# Shaping a minibinder for an Xcc1710-like protein

The target is an Xcc1710-like domain-containing protein from Pseudomonadota, and the sequence shown may be a single domain of it. Its site combines a helix, neighboring strands and several loops, offering both hydrophobic and charged side chains.

Target sequence: MTQDFGAASHLITGYEAGMVRVNETIHRTSLIVTPEHVDPQWAPEAFEDLDLACFQALLDAPPEIVLLGTGARLRFPPREIILGFRSRGIGFEVMDTGAACRTYNILMAEGRPVAAALLMIERR

Starting minibinder, 73 residues long: MSSRERRRWATKIIKLAFEFLGLEIPPMDWKNASAEELKREVRALLREARRRGDPDLSLLIRALERIEERLSQ

This is the structural model for those sequences.
Amino acid sequence: MTQDFGAASHLITGYEAGMVRVNETIHRTSLIVTPEHVDPQWAPEAFEDLDLACFQALLDAPPEIVLLGTGARLRFPPREIILGFRSRGIGFEVMDTGAACRTYNILMAEGRPVAAALLMIERR
Amino acid sequence: MSSRERRRWATKIIKLAFEFLGLEIPPMDWKNASAEELKREVRALLREARRRGDPDLSLLIRALERIEERLSQ
Repeated sequence: MTQDFGAASHLITGYEAGMVRVNETIHRTSLIVTPEHVDPQWAPEAFEDLDLACFQALLDAPPEIVLLGTGARLRFPPREIILGFRSRGIGFEVMDTGAACRTYNILMAEGRPVAAALLMIERR
Repeated sequence: MSSRERRRWATKIIKLAFEFLGLEIPPMDWKNASAEELKREVRALLREARRRGDPDLSLLIRALERIEERLSQ
């Protein structure tokens, strides 16, 4: 993938089971990626750990849209999470982690304020 | 945003869209591509993305539609 973005931009350059690469850095635990910032210490390790409090930083400093990557498969989180974002006018889209990585790159390149909250694709 | 800046912006997203869809990026003179050449590529990407009928492509499709609109300004 040709890199033609500013030096501060964070592009997702690869993913596989147990791994997401942002620019040149490999991450092996759940993370939040925005164009300006990567939070490699996003607390939930598994889908079952998700609650609205996990997203407090994004609720406090909201992007236009949040993409939740739920691992290898699309899974729907508790309704309160979805409503927590949408009631505040923040877009919230749920998809598998691979789709979230690819969609994040498109929206980031378009210049939209986007965050990807990514659970790792499970190893089998 | 100037016409040249718009074309550079569009080029970045068009290339990402080809990769998103698992398609080889066409060997064209991207640096000097006209708005009309870029719109042709966007239309080709839209046709392919819509043909797949994959709901996971909805955000990509909307982004490509916005690019086409911006290139027509």

Every complex described here is a computed model, and every binding outcome is predicted from such models rather than measured. Each trial makes one or more replacements in the best design so far and is compared with that design.

## Helices 1 and 3 and the target's glutamates

Q: What does W9R, in helix 1 of the binder, do to the starting design?

A: Predicted affinity increases, and W9R is carried forward. The starting design cannot be placed reliably on the target, so W9 has no contacts to compare. The new R9 hydrogen-bonds to the backbone of target E110. Arginine's long reach and hydrogen-bond donors probably help to position the helix.

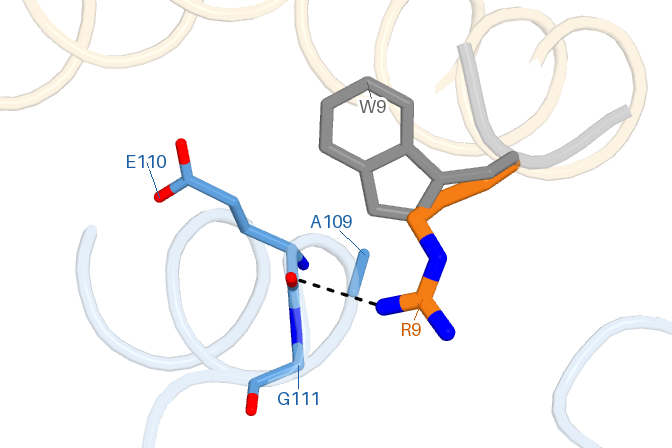
W9R is shown with target A109, E110 and G111, with the old side chain in gray, the new one in orange and the target's residues in blue. Dashes in these pictures mark polar contacts in a single prediction; the discussion ignores those that don't recur across predictions.

Q: How does S58R, in helix 3, fare?

A: It brings a large increase in predicted affinity and is kept. S58 has no lasting contact with the target, whereas R58 forms a salt bridge with E93 on a target strand. Arginine appears to supply the length and positive charge that serine lacks. Binder I13 also comes to rest against target I106.

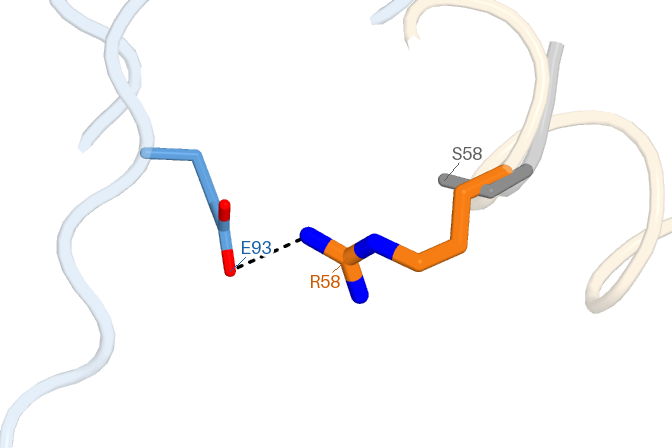
S58R is shown with target E93.

## The face along the target helix

Q: What follows from R9L/F20I, both in helix 1?

A: The pair is predicted to be severely damaging and is dropped. Beforehand, R9 lies against target E110 and bonds to its backbone, while F20 covers target R102 and I106. Afterward, the binder has no dependable placement. Leucine's side chain cannot hydrogen-bond, and isoleucine lacks a broad ring, so either replacement could be responsible.

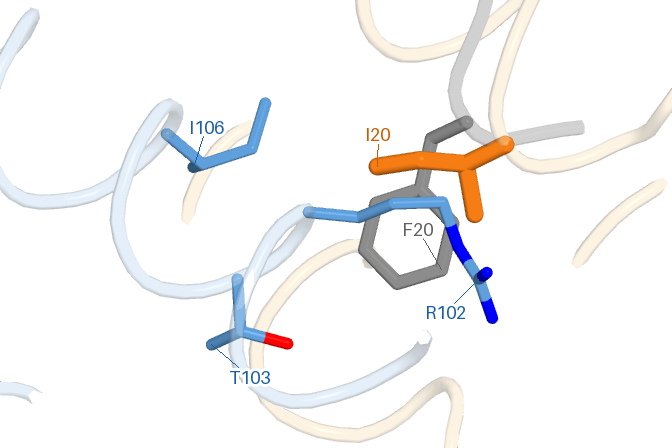
F20I appears with target R102, T103 and I106.

Q: What is the effect of L60Y in helix 3?

A: Predicted affinity decreases, so L60 stays. Leucine sits against target I106, and tyrosine touches target R102 as well, but the binder shifts. Its K12, I13 and L16 now meet target L11, while R9 loses its hold on target E110 and I13 leaves target I106. The ring seems too bulky for the earlier arrangement.

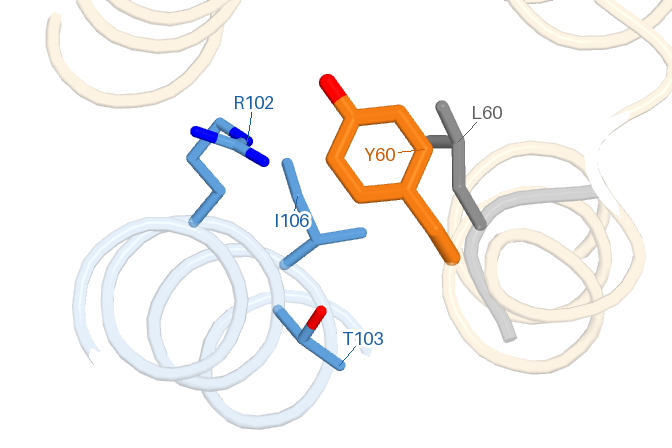
L60Y is drawn with target R102, T103 and I106.

Q: How does the design respond to I13Y in helix 1?

A: Predicted affinity decreases sharply, and the replacement is set aside. I13 nestles against target I106, A109 and E110, but with tyrosine the model finds no convincing way to seat the binder. There is probably too little room between the helices for an aromatic ring.

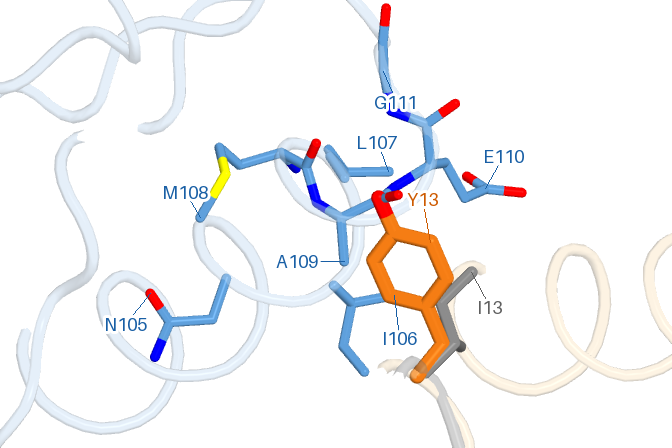
I13Y, laid onto the earlier design's pose, is shown with target residues N105 through G111.

Q: What does R66E, in helix 3, bring?

A: This charge reversal is predicted to be highly damaging, and R66 remains. Arginine rests on target E110 and forms a salt bridge with it, despite the positive target R112 nearby. The variant has no reliable binding position. A plausible reason is that glutamate turns the attraction to E110 into repulsion.

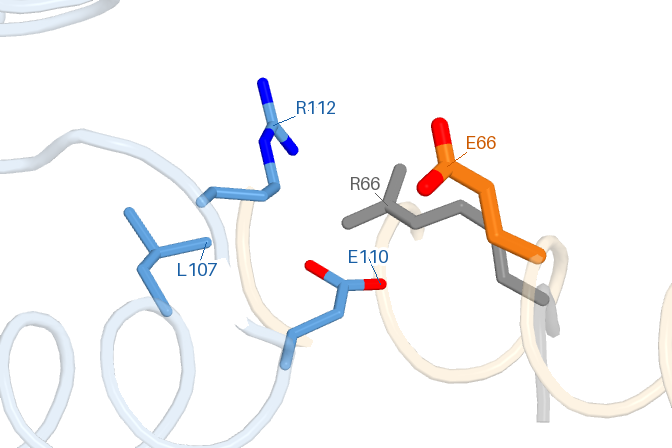
R66E is shown with target L107, E110 and R112.

Q: What happens with L16V in helix 1?

A: A large decrease in predicted affinity follows, so leucine is retained. L16 leans on target N105, and the valine variant cannot be docked with confidence. Valine may be too short to reach across, and its branching next to the backbone also makes it less favorable in a helix.

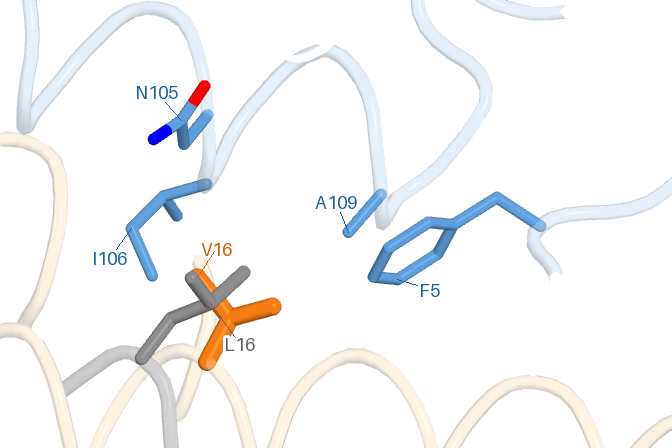
L16V appears with target F5, N105, I106 and A109.

Q: How does R9M/R66A, spanning helices 1 and 3, turn out?

A: Predicted affinity decreases steeply, and neither replacement is kept. Both arginines engage target E110, R9 by a backbone hydrogen bond and R66 by a salt bridge. Methionine and alanine side chains can make neither interaction, and the binder's placement becomes uncertain. This suggests that E110 is an anchor, although the trial does not separate the two losses.

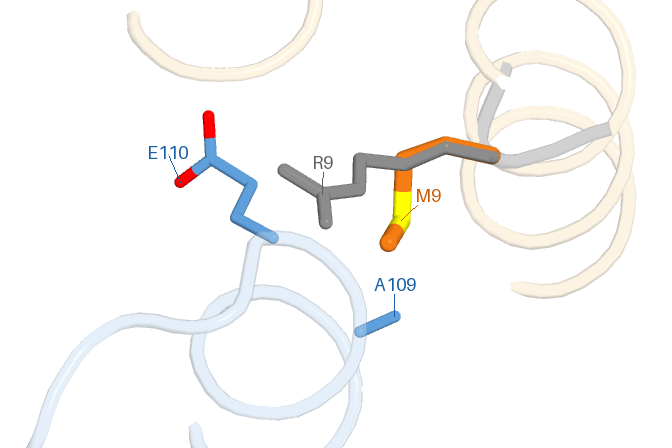
R9M, laid onto the earlier design's pose, is drawn with target A109 and E110.

## Helix 3 beside the target strands

Q: What comes of R58I in helix 3?

A: It is predicted to be damaging, and R58 stays. The salt bridge with target E93 disappears, and isoleucine finds no stable contact in its place. Together with the serine comparison, this suggests that the position benefits from a long, positive side chain and that hydrophobic bulk is no substitute.

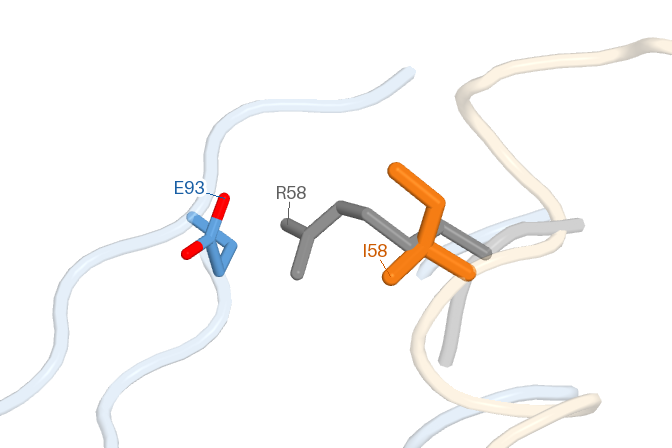
R58I is shown with target E93.

Q: What does L59R, one residue along, change?

A: Predicted affinity is about the same, so the best design so far keeps L59. Arginine preserves leucine's contact with target T103, touches target L107 and forms a salt bridge with target E93, but it also approaches the positive target R112. Elsewhere, binder A63 meets target E110 while binder I13 parts from target I106. The gains and costs appear to cancel.

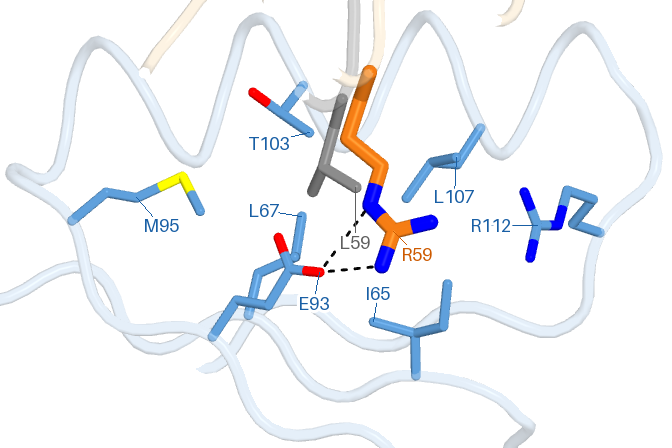
L59R is drawn with target I65, L67, E93, M95, T103, L107 and R112.

Q: How does L59S, at the same position, compare?

A: Serine is predicted to be very damaging and is not adopted. L59 lies against target T103, whereas the serine variant yields no trustworthy complex. Since arginine is tolerated here, the position probably needs a substantial hydrocarbon portion, which either leucine or arginine's stem can provide.

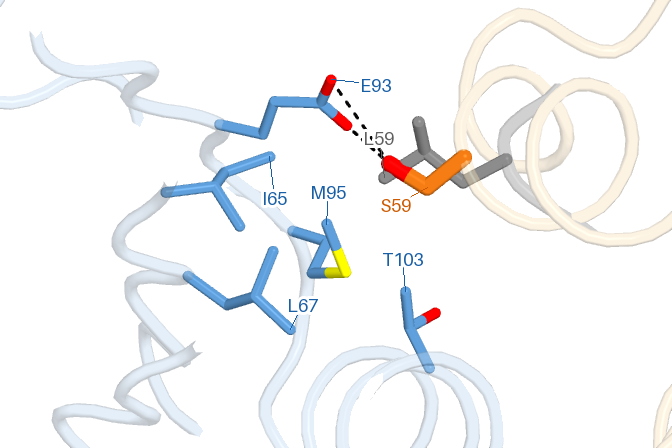
L59S appears with target I65, L67, E93, M95 and T103.

## Around target T103, I106 and E110

Q: What is the result of F20Y/R62E, in helices 1 and 3?

A: The pair is predicted to be advantageous, and both replacements go forward. F20 touches target R102 and I106, while Y20 lies against R102 and T103 and hydrogen-bonds to the latter. Neither residue at binder position 62 makes a persistent contact in this comparison, and binder L59 gains contact with target I65. The tyrosine hydroxyl is an appealing explanation, but the trial does not isolate it.

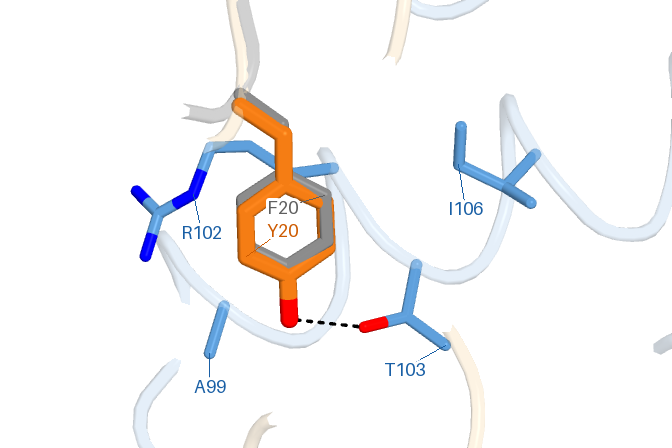
F20Y is shown with target A99, R102, T103 and I106.

Q: What happens with I13V in helix 1?

A: Predicted affinity increases, and V13 joins the best design so far. Valine keeps target A109 and E110 but gives up I106. Binder I67 now touches target E110, binder R70 bonds to that residue's backbone, and binder D56 is no longer close to the like-charged target D96. A smaller side chain may let the binder settle better, which also fits the result with tyrosine here.

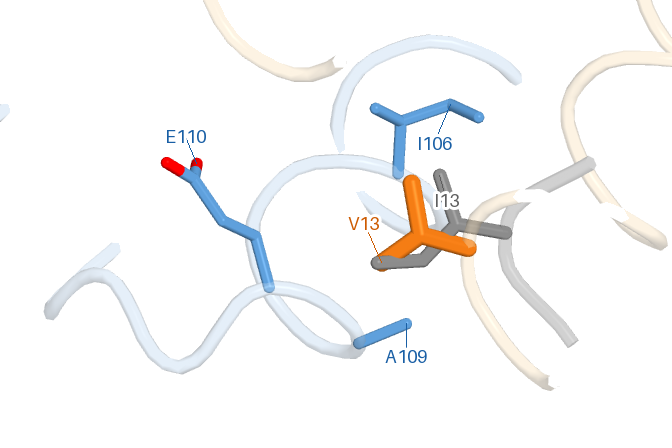
I13V is drawn with target I106, A109 and E110.

Q: How does L60V, in helix 3, fare?

A: This replacement increases predicted affinity and is kept. Leucine and valine both rest on target I106, so the local contact does not explain the gain. Farther away, binder K12 meets target Q3 and bonds to the backbone of target D4, although binder D56 again nears target D96. Less bulk may allow a better overall fit, where tyrosine shifts the binder.

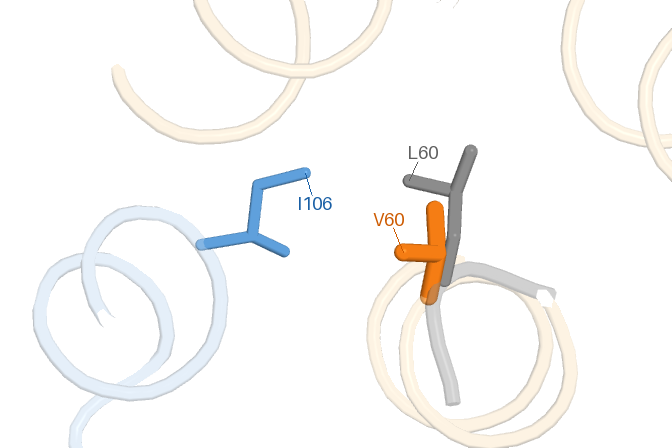
L60V is shown with target I106.

## The edge by the target's N-terminus

Q: What does E19K/Y20F, in helix 1, do?

A: Predicted affinity decreases, and both replacements are discarded. E19 touches target M1, but K19 has no regular partner. F20 still covers target R102, T103 and I106, without tyrosine's hydrogen bond to T103. Binder K12 also lets go of target Q3 and D4, while binder R8 meets D4 and binder D56 moves away from target D96. The missing hydroxyl may matter, but so may the charge reversal.

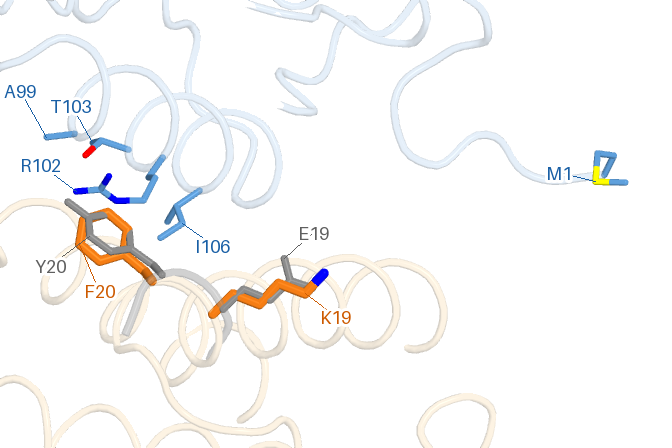
E19K/Y20F appears with target M1, A99, R102, T103 and I106.

Q: What is the effect of I25V, in a binder loop?

A: It is predicted to be tolerated, with essentially no change, and I25 stays. Isoleucine only grazes target M1, and valine makes no consistent contact. Binder K12 and R70 stop resting against target Q3 and E110, respectively, at no evident cost. This loop position seems peripheral.

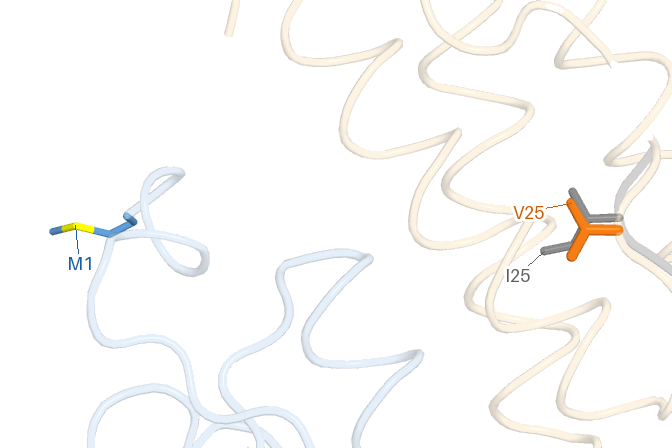
I25V is drawn with target M1.

Q: How does K12L/Y20I, in helix 1, turn out?

A: The combination is predicted to be damaging and is left behind. K12 touches target Q3 and F5 and bonds to the backbone of target D4, whereas L12 simply lies against D4 and F5. I20 retains target R102 and I106 but loses T103 and its hydrogen bond. Binder V13 gains target I106, while binder R9 releases target E110. Lost hydrogen bonds probably contribute, though neither replacement can be blamed alone.

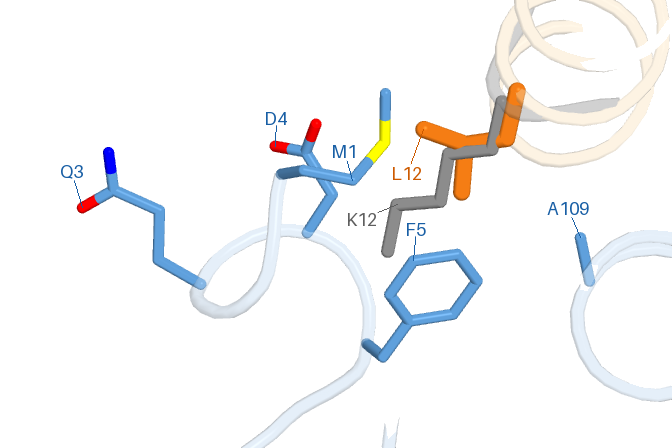
K12L is shown with target M1, Q3, D4, F5 and A109.

## The interface as a whole

The best design overall carries W9R/I13V/F20Y/S58R/L60V/R62E. Its predicted affinity is far higher than that of the start, and its interface is modeled with confidence.

Final sequence: MSSRERRRRATKVIKLAFEYLGLEIPPMDWKNASAEELKREVRALLREARRRGDPDLRLVIEALERIEERLSQ

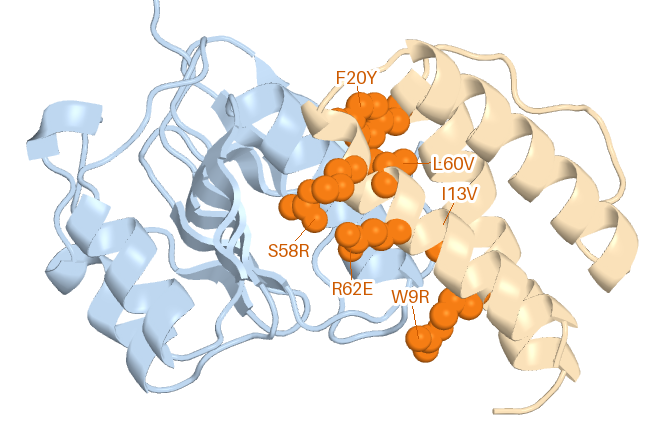
The whole final complex is shown with the target in pale blue, the binder in pale orange and the side chains that differ from the start as orange spheres.

The predictions favor long, positive side chains facing the target's glutamates. Binder R58 pairs with target E93, while R9, R66 and R70 gather around target E110, with R66 also bridging to target E64. In the final model, binder E62 forms a salt bridge with target R112, though its own contribution is untested.

Along the target helix, the predictions favor a particular size at each binder position: compact valines at 13 and 60, leucine over valine at 16, and a side chain with enough hydrocarbon, such as leucine or arginine, at 59. Binder Y20 bonding to target T103, with K12 and E19 beside the target's N-terminus, also appears favorable, although that evidence comes from paired replacements.

The changes to avoid, by these predictions, are a bulky ring such as tyrosine at binder position 13 or 60, a shortened side chain at 16 or 59, a negative charge at 66, and removal of the arginines that engage target E93 and E110.